Designing a minibinder against a Bacillaceae RNA 2',3'-cyclic phosphodiesterase

This site on an RNA 2',3'-cyclic phosphodiesterase from Bacillaceae posed a mixed chemical problem. Lysines and arginines lay close to aromatic rings, histidines and threonines, so a binder had to accommodate charged, nonpolar and hydrogen-bonding groups within a small space. All structures and binding outcomes here were computed, and none came from an assay.

Target sequence: MLNTHYFIALPIQPHLRKTLQEIQMKTHLGFFKHIVYPEDFHITVAFLGGADARQLSDLHEGLQRVAKVMQPFNLEVEGLHYFGSESRPRVLYADVIRTNQLEKLHQEVIQLCQFAGFSLKEREYSPHVTLAKKWYDPTKEIKPNWPTLKRESQEVSSVKLYRVAPDETPRYKGVATYEFAN

Starting minibinder, 65 residues: MTPEDEKEVEKFKKEAEQELEKQGSPNSDDDEEFFYFTPNGSLVIVTFSVATKKFHPKFIPGYLQ

This is the structural model for those sequences.
Amino acid sequence: MLNTHYFIALPIQPHLRKTLQEIQMKTHLGFFKHIVYPEDFHITVAFLGGADARQLSDLHEGLQRVAKVMQPFNLEVEGLHYFGSESRPRVLYADVIRTNQLEKLHQEVIQLCQFAGFSLKEREYSPHVTLAKKWYDPTKEIKPNWPTLKRESQEVSSVKLYRVAPDETPRYKGVATYEFAN
Amino acid sequence: MTPEDEKEVEKFKKEAEQELEKQGSPNSDDDEEFFYFTPNGSLVIVTFSVATKKFHPKFIPGYLQ
């Protein structure tokens, strides 16, 4: 199991998944090696990498406690952005509007992961939903003409632990779900 | 590869490290590829291997010529 990678994330609700898929289909998909399958859309809270049984046990107990101090909250996505260059994006993503509740969840999860022995760096949290990545050919460019992603909201009532199954579709498998209070 | 090219390669390796860290460190679920062009048109490909957790630069001279 040390070769299996894990991460903690928020799943995307079906209505927003549909919106993001529709936006994704309007982009230059043929220029990316990796088009994220809609069931794999998520907002990463913390990526962990490999984990042993003790670390997973500590995460399970700690995520239960984190979830009990959280209340359901709304988050919003708005706008498409990229990492890399505008004409040869490395990553195309939907931006997630930061809220106090999302920041609280992130801080609680990071502290838990550090306690459980994961080496996570403190840095500014930039929540997002990756739609596509791995630009295919460095000699190819596009004229930027990205569709507009209008603000859309979803409720967050849980956080999930995922494992990566890189040879499967969907690629990310839910291991456990931790429901917020109430 | 010239000493100037070596400095560009190291610069781009560090730039790739910083960009991946902004996405969420150490948090790629797959290998990552970064493309950079030097001022003289050579290509630097920096690959992050999820298996080794290391960045590997590759220099391709004269790519745009």

Each trial applied one or more swaps to the parent, meaning the best binder up to that point.

Trial 1 made E19D and E21D in the binder's first helix. Glu19 had reached target Arg90 and the Gly84 backbone, while Glu21 paired with target Lys121 and lay against Arg123. Following the swaps, the complex showed improved predicted binding, and both were kept. Asp19 retained the Arg90 salt bridge, and Asp21 bridged to both Lys121 and Arg123. The shorter acids may have placed their charges better, though neither was tested alone.

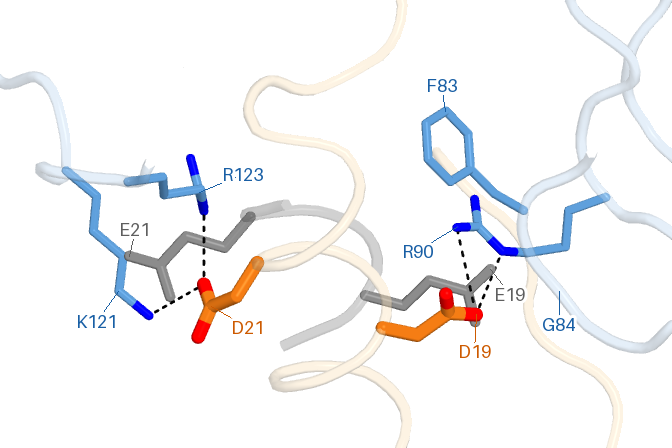
E19D and E21D near target Arg90, Lys121 and Arg123, with old side chains gray, new ones orange and target residues blue. Dashes in these pictures mark polar contacts in a single prediction; the description keeps to bonds found in a majority of the models.

Trial 2 made S28P in the loop after that helix, where the serine had touched target Phe7. The binder was now predicted to bind more readily, and it became the parent. Pro28 nestled against target Phe7, Phe47 and Tyr172. Its compact nonpolar ring probably suited this aromatic patch and may also have steadied the loop.

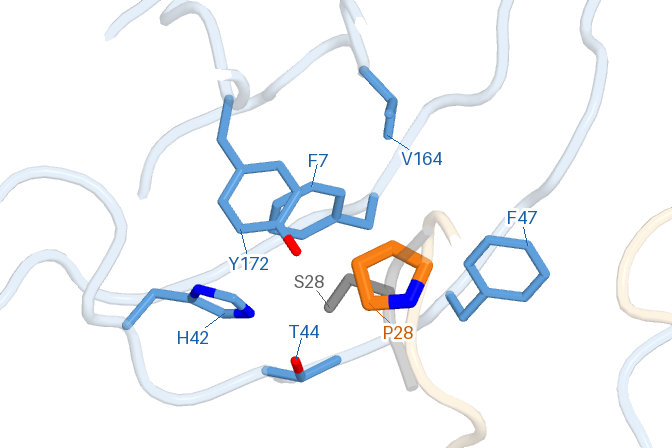
S28P near target Phe7, Phe47 and Tyr172.

Trial 3 combined D29M in the loop with E33W in the first strand. Binder Asp29 had formed salt bridges with target Lys133 and Arg171 and a hydrogen bond with Tyr172, while binder Glu33 paired with target Lys33 and Lys134. The prediction was a large regression from the parent. Met29 rested on target Val164 and Tyr172, and Trp33 lay along Lys33 and Lys134 and hydrogen-bonded to the Trp135 backbone. The new packing apparently could not replace the lost charge pairs.

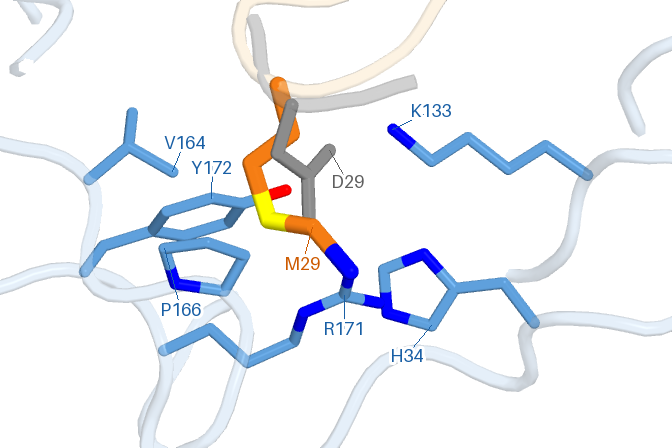
D29M near target Lys133, Val164, Arg171 and Tyr172.

Trial 4 made D29E, F35Y and L64Y. Binder Asp29 had held its salt bridges, Phe35 in the first strand had covered target Trp135 and Pro138, and Leu64 near the binder's end had grazed target Thr139. Following these swaps, predicted binding was severely impaired. The binder shifted, and Glu29 left its basic partners for target Phe7, His42 and Phe47. Tyr35 added a hydrogen bond to the Trp135 backbone, and Tyr64 leaned on Thr139. The longer acid may have fitted poorly, but the tyrosines could also have contributed.

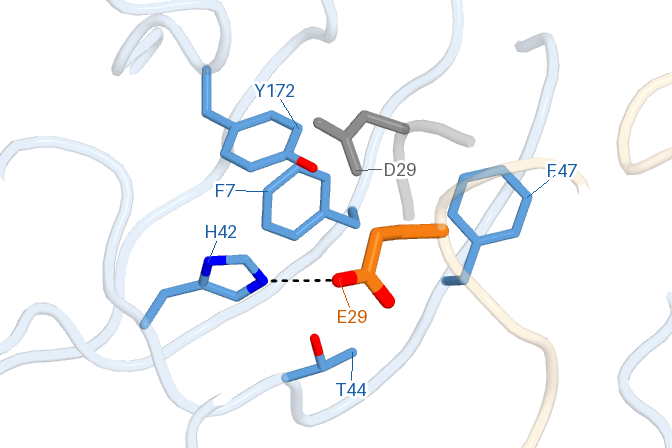
D29E near target Phe7, His42 and Phe47, with the old binder laid onto the new pose.

Trial 5 made P28D, D30Q and F35N. Binder Pro28 had occupied the aromatic patch, Asp30 had contacted target His34, Lys133 and Lys134, and binder Phe35 had covered target Trp135 and Pro138. This variant was expected to bind far less readily. Asp28 left the aromatics to pair with Lys133, Gln30 touched His34 and Lys134 without a salt bridge, and Asn35 kept only Pro138. Lost nonpolar packing was a plausible cause, alongside the displaced charge.

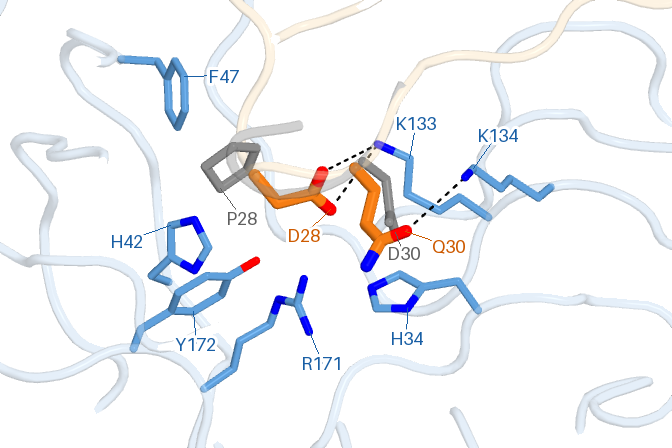
P28D and D30Q near target His34, Phe47, Lys133 and Lys134.

Trial 6 made two loop swaps, N27S and V50L. Asn27 had rested against target Lys133, and Val50 against target Phe47. The computed result was an improvement on the parent, and both swaps went forward. Ser27 added a hydrogen bond to Lys133, while the larger Leu50 reached target His5 as well as Phe47. Either addition could have explained the gain.

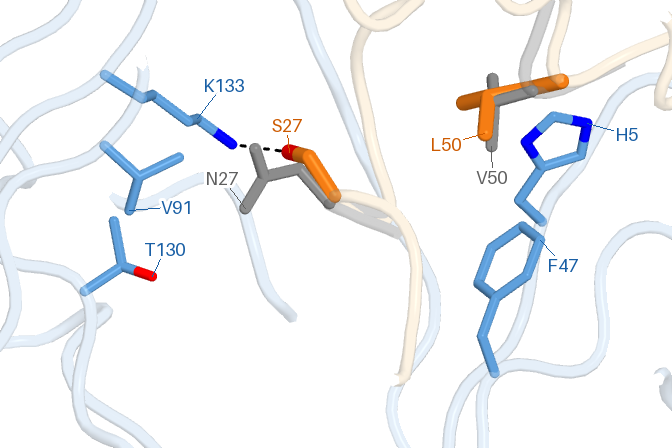
N27S and V50L near target His5, Phe47 and Lys133.

Trial 7 made G24W, F34E and F37Y. Gly24 in the binder's loop had lightly contacted target Arg123, Glu124 and Ser126. In the first strand, Phe34 had lain on target Arg90, and Phe37 on target Arg88 and Pro138. Following the swaps, modelled binding was greatly impaired. The binder could not be placed reliably, so no new contacts could be read. Crowding at the glycine position or loss of the Phe34 ring remained possible causes.

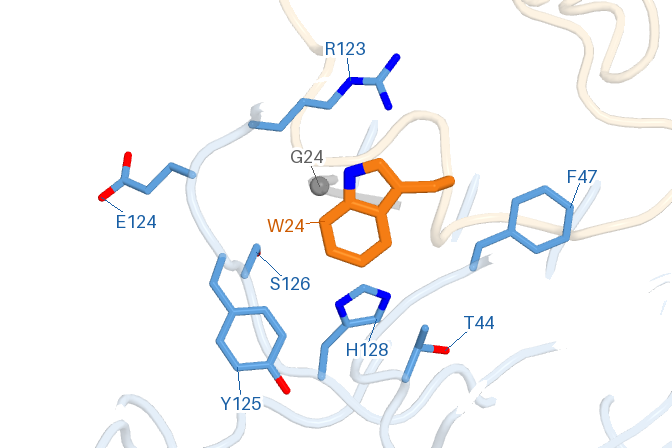
G24W near target Arg123, Glu124 and Ser126, with the variant laid onto the earlier design's pose.

Trial 8 paired D31L with F35V. Asp31 in the loop had only brushed target Lys134, whereas binder Phe35 had spanned target Trp135 and Pro138. The binder was predicted to bind much less readily. Leu31 stayed marginal, Val35 lost Trp135, and binder Glu33 lost its contacts with target Lys33 and Lys134. Valine was perhaps too small to replace the ring, although removing an acid near lysines could also have mattered.

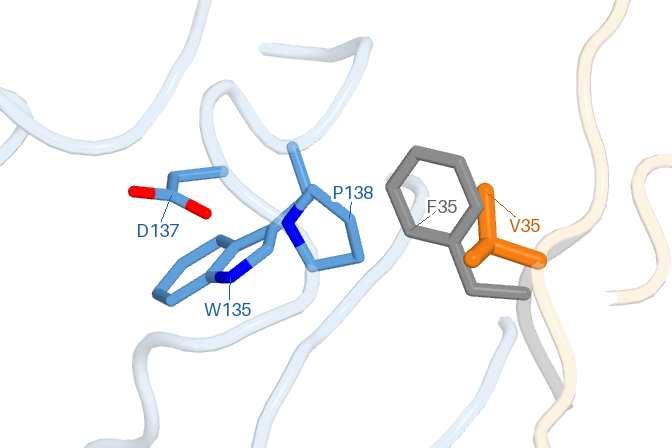
F35V near target Trp135 and Pro138.

Trial 9 paired D29M with F34D. Binder Asp29 had engaged target Lys133, Arg171 and Tyr172, and binder Phe34 had lain against target Arg90. The calculation gave a steep regression from the parent. No dependable pose emerged to explain it, though giving up salt bridges and aromatic packing together was probably costly.

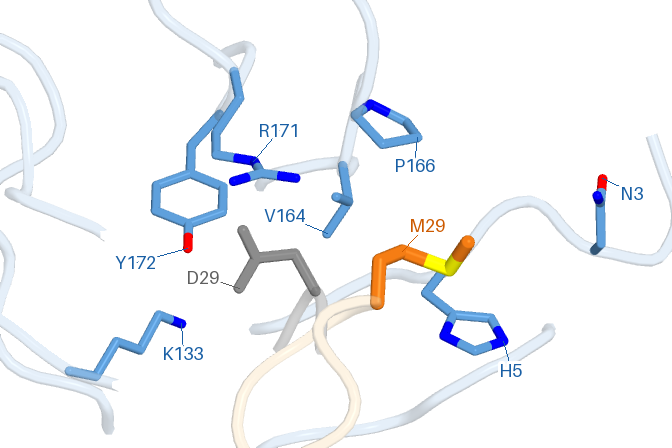
D29M near target Lys133, Arg171 and Tyr172.

Trial 10 made P28Y alone, where the proline had sat against target Phe7, Phe47 and Tyr172. Following this swap, the complex showed sharply impaired predicted binding. Tyr28 kept those partners and added target His5, His42, Thr44 and Val164. However, binder Ser27 and Asp29 each lost some of their earlier packing, and binder Lys22 lost a backbone hydrogen bond to target Ser126. The larger residue, lacking proline's backbone constraint, may have gained its contacts at the expense of the loop's shape.

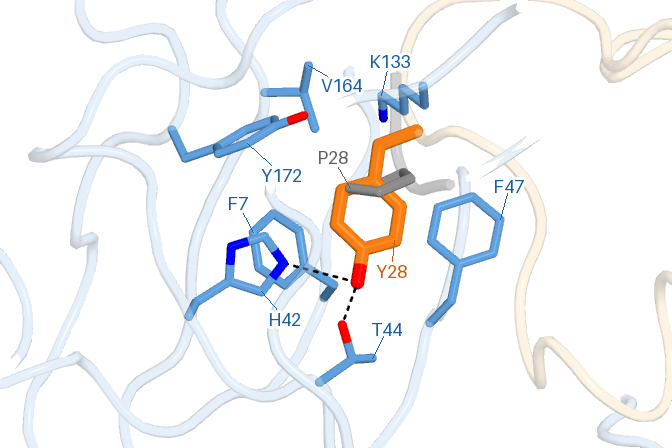
P28Y near target Phe7, His42, Thr44, Phe47 and Tyr172.

Trial 11 made D19S and D29M. Binder Asp19 had contacted target Arg90 and the Gly84 backbone, while binder Asp29 bridged to target Lys133 and Arg171. The variant was expected to bind less readily. In a shifted pose, Ser19 scarcely reached Arg90, Met29 moved onto the aromatic patch, and binder Asp21 lost its bridge to target Lys121. Nonpolar contact again seemed a poor exchange for charge pairing.

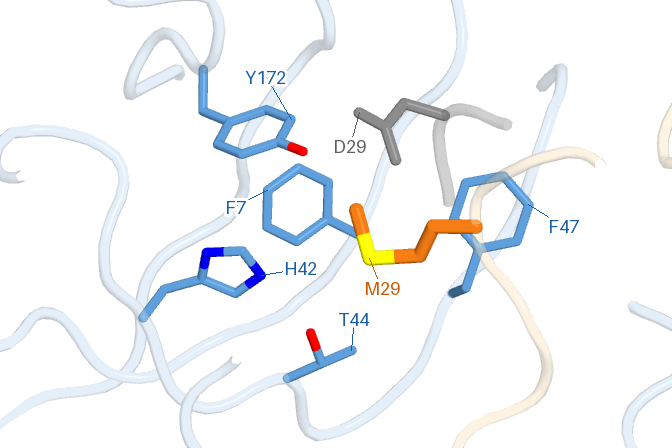
D29M near target Phe7, Thr44, Phe47 and Tyr172, with the old binder laid onto the new pose.

Trial 12 made S27Q, A51E and K54E. Ser27 had hydrogen-bonded to target Lys133, while Ala51 in a binder loop and Lys54 in the third strand had no consistent target contact. The prediction was an improvement on the parent, and all three swaps were kept. Gln27 hydrogen-bonded to both target Thr130 and Lys133, and binder Asp30 gained a salt bridge to target Lys134. Glu51 only skimmed target Asn3 and His5, and Glu54 still had no steady partner. Glutamine's reach probably helped, as might the extra negative charge near a basic surface.

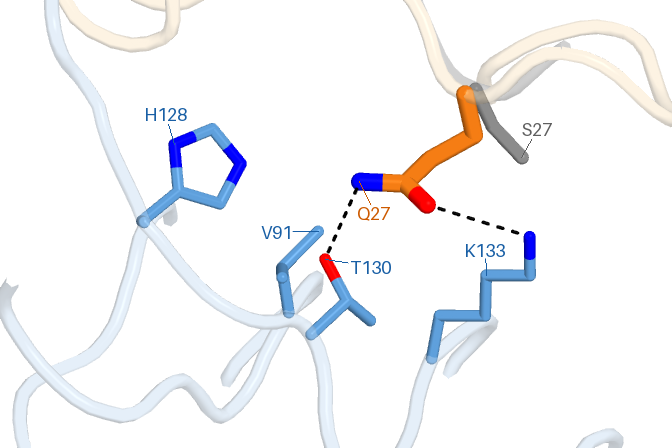
S27Q near target Thr130 and Lys133.

Trial 13 made Q27N, shortening the binder side chain that had linked target Thr130 and Lys133. Following the swap, computed binding was impaired. Asn27 still touched Lys133 but made neither hydrogen bond. Because both residues carry an amide, this single swap suggested that length mattered here.

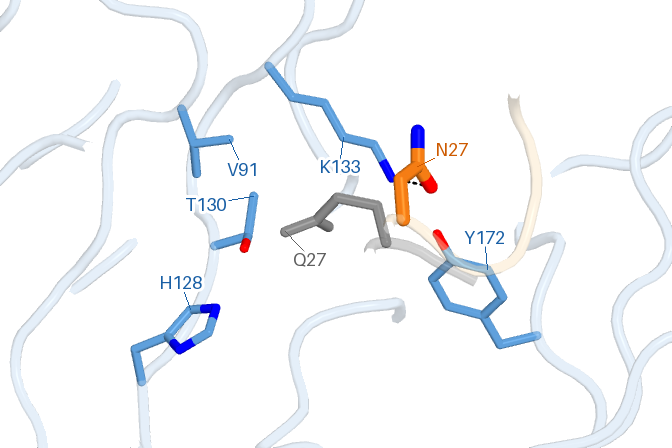
Q27N near target His128, Thr130 and Lys133.

Trial 14 made D19Y in the helix, where the aspartate had paired with target Arg90. The binder was predicted to bind far less readily, and its position on the target became uncertain. With no contacts to inspect, the loss of charge could not be separated from the added bulk.

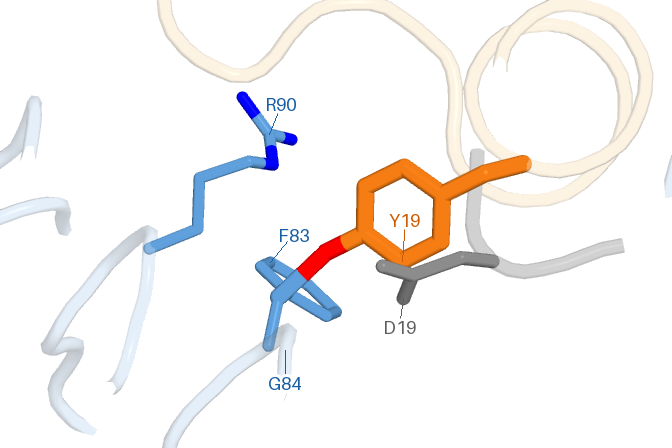
D19Y near target Phe83, Gly84 and Arg90.

Trial 15 made D30N in the loop, where the aspartate had formed a salt bridge with target Lys134. The modelled result was a regression from the parent. Asn30 lay against Lys134 and hydrogen-bonded to target Lys133, while binder Glu33 lost its packing against Lys134. Since asparagine is nearly the same size as aspartate, the missing charge was the likely cause.

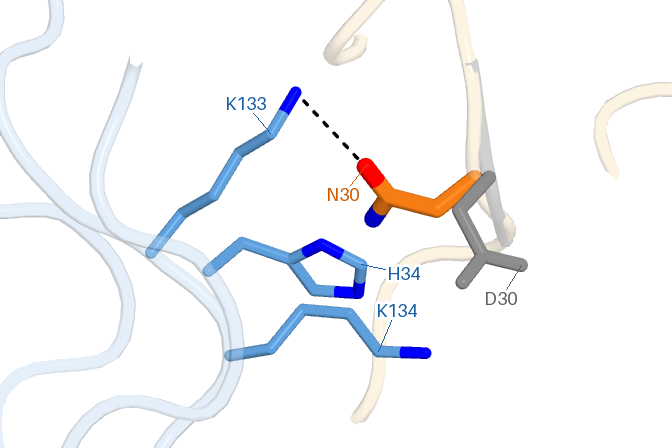
D30N near target His34, Lys133 and Lys134.

Trial 16 made Q27D and E51A. Binder Gln27 had bonded to target Thr130 and Lys133, and binder Glu51 had lightly touched target Asn3 and His5. Following the swaps, the complex showed impaired predicted binding. Asp27 formed a salt bridge with Lys133 but lost Thr130, Ala51 made no lasting contact, and binder Gly24 lost its backbone hydrogen bond to target Arg123. A new charge pair apparently did not make up for the shorter reach, though removing Glu51 may have shared the cost.

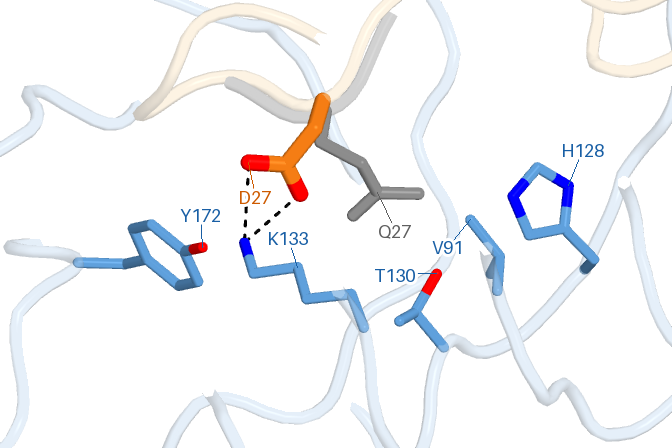
Q27D near target Thr130 and Lys133.

Trial 17 made P28D alone, replacing the proline that had met target Phe7, Phe47 and Tyr172. The binder was expected to bind less readily. Asp28 hydrogen-bonded to target His42 and Thr44 and kept both phenylalanines, but it lost Tyr172, and binder Gln27 lost its hydrogen bond to target Lys133. Placing a charge among aromatic rings and freeing the loop backbone may have outweighed the new bonds.

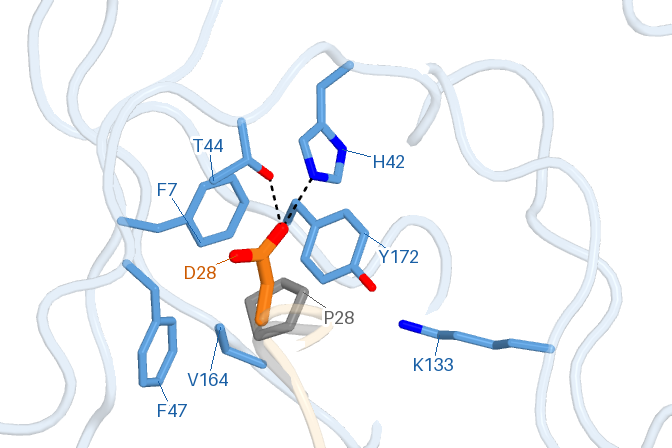
P28D near target Phe7, His42, Thr44 and Phe47.

The best design overall came from trial 12. It differed from the start by E19D, E21D, N27Q, S28P, V50L, A51E and K54E, and it had far better predicted binding and a confidently modelled interface.

Final sequence: MTPEDEKEVEKFKKEAEQDLDKQGSPQPDDDEEFFYFTPNGSLVIVTFSLETKEFHPKFIPGYLQ

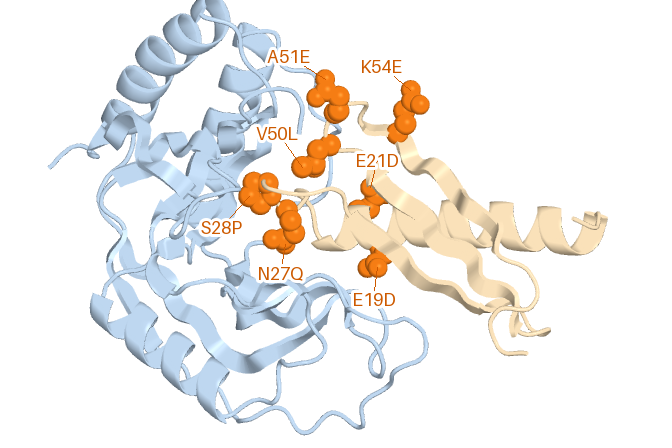
The whole final complex, with the target pale blue, the binder pale orange and side chains that differ from the start as orange spheres.

The predictions favored a binder that set acids against the target's basic residues. Binder Asp19 met target Arg90, Asp21 met target Lys121 and Arg123, Asp29 met target Lys133 and Arg171, and Asp30 met target Lys134. Binder Glu32 and Glu33 added bridges to target Arg90 and Lys33, respectively. Single swaps supported aspartate at positions 19 and 30. Every variant that replaced Asp29 fared worse, although each carried other swaps too.

Within the binder's loop, the predictions favored compact proline at position 28 against target Phe7, Phe47 and Tyr172, and a polar side chain at position 27 long enough to reach both target Thr130 and Lys133. Binder Phe34, Phe35, Phe37 and Leu50 supplied the surrounding nonpolar packing, though their individual contributions were never isolated. The predictions argued against neutralizing the paired acids, shortening Gln27, putting tyrosine at position 19 or 28 or aspartate at 28, and, less certainly, replacing the phenylalanines. Extra contacts from one side chain did not ensure better predicted binding when its neighbors lost theirs.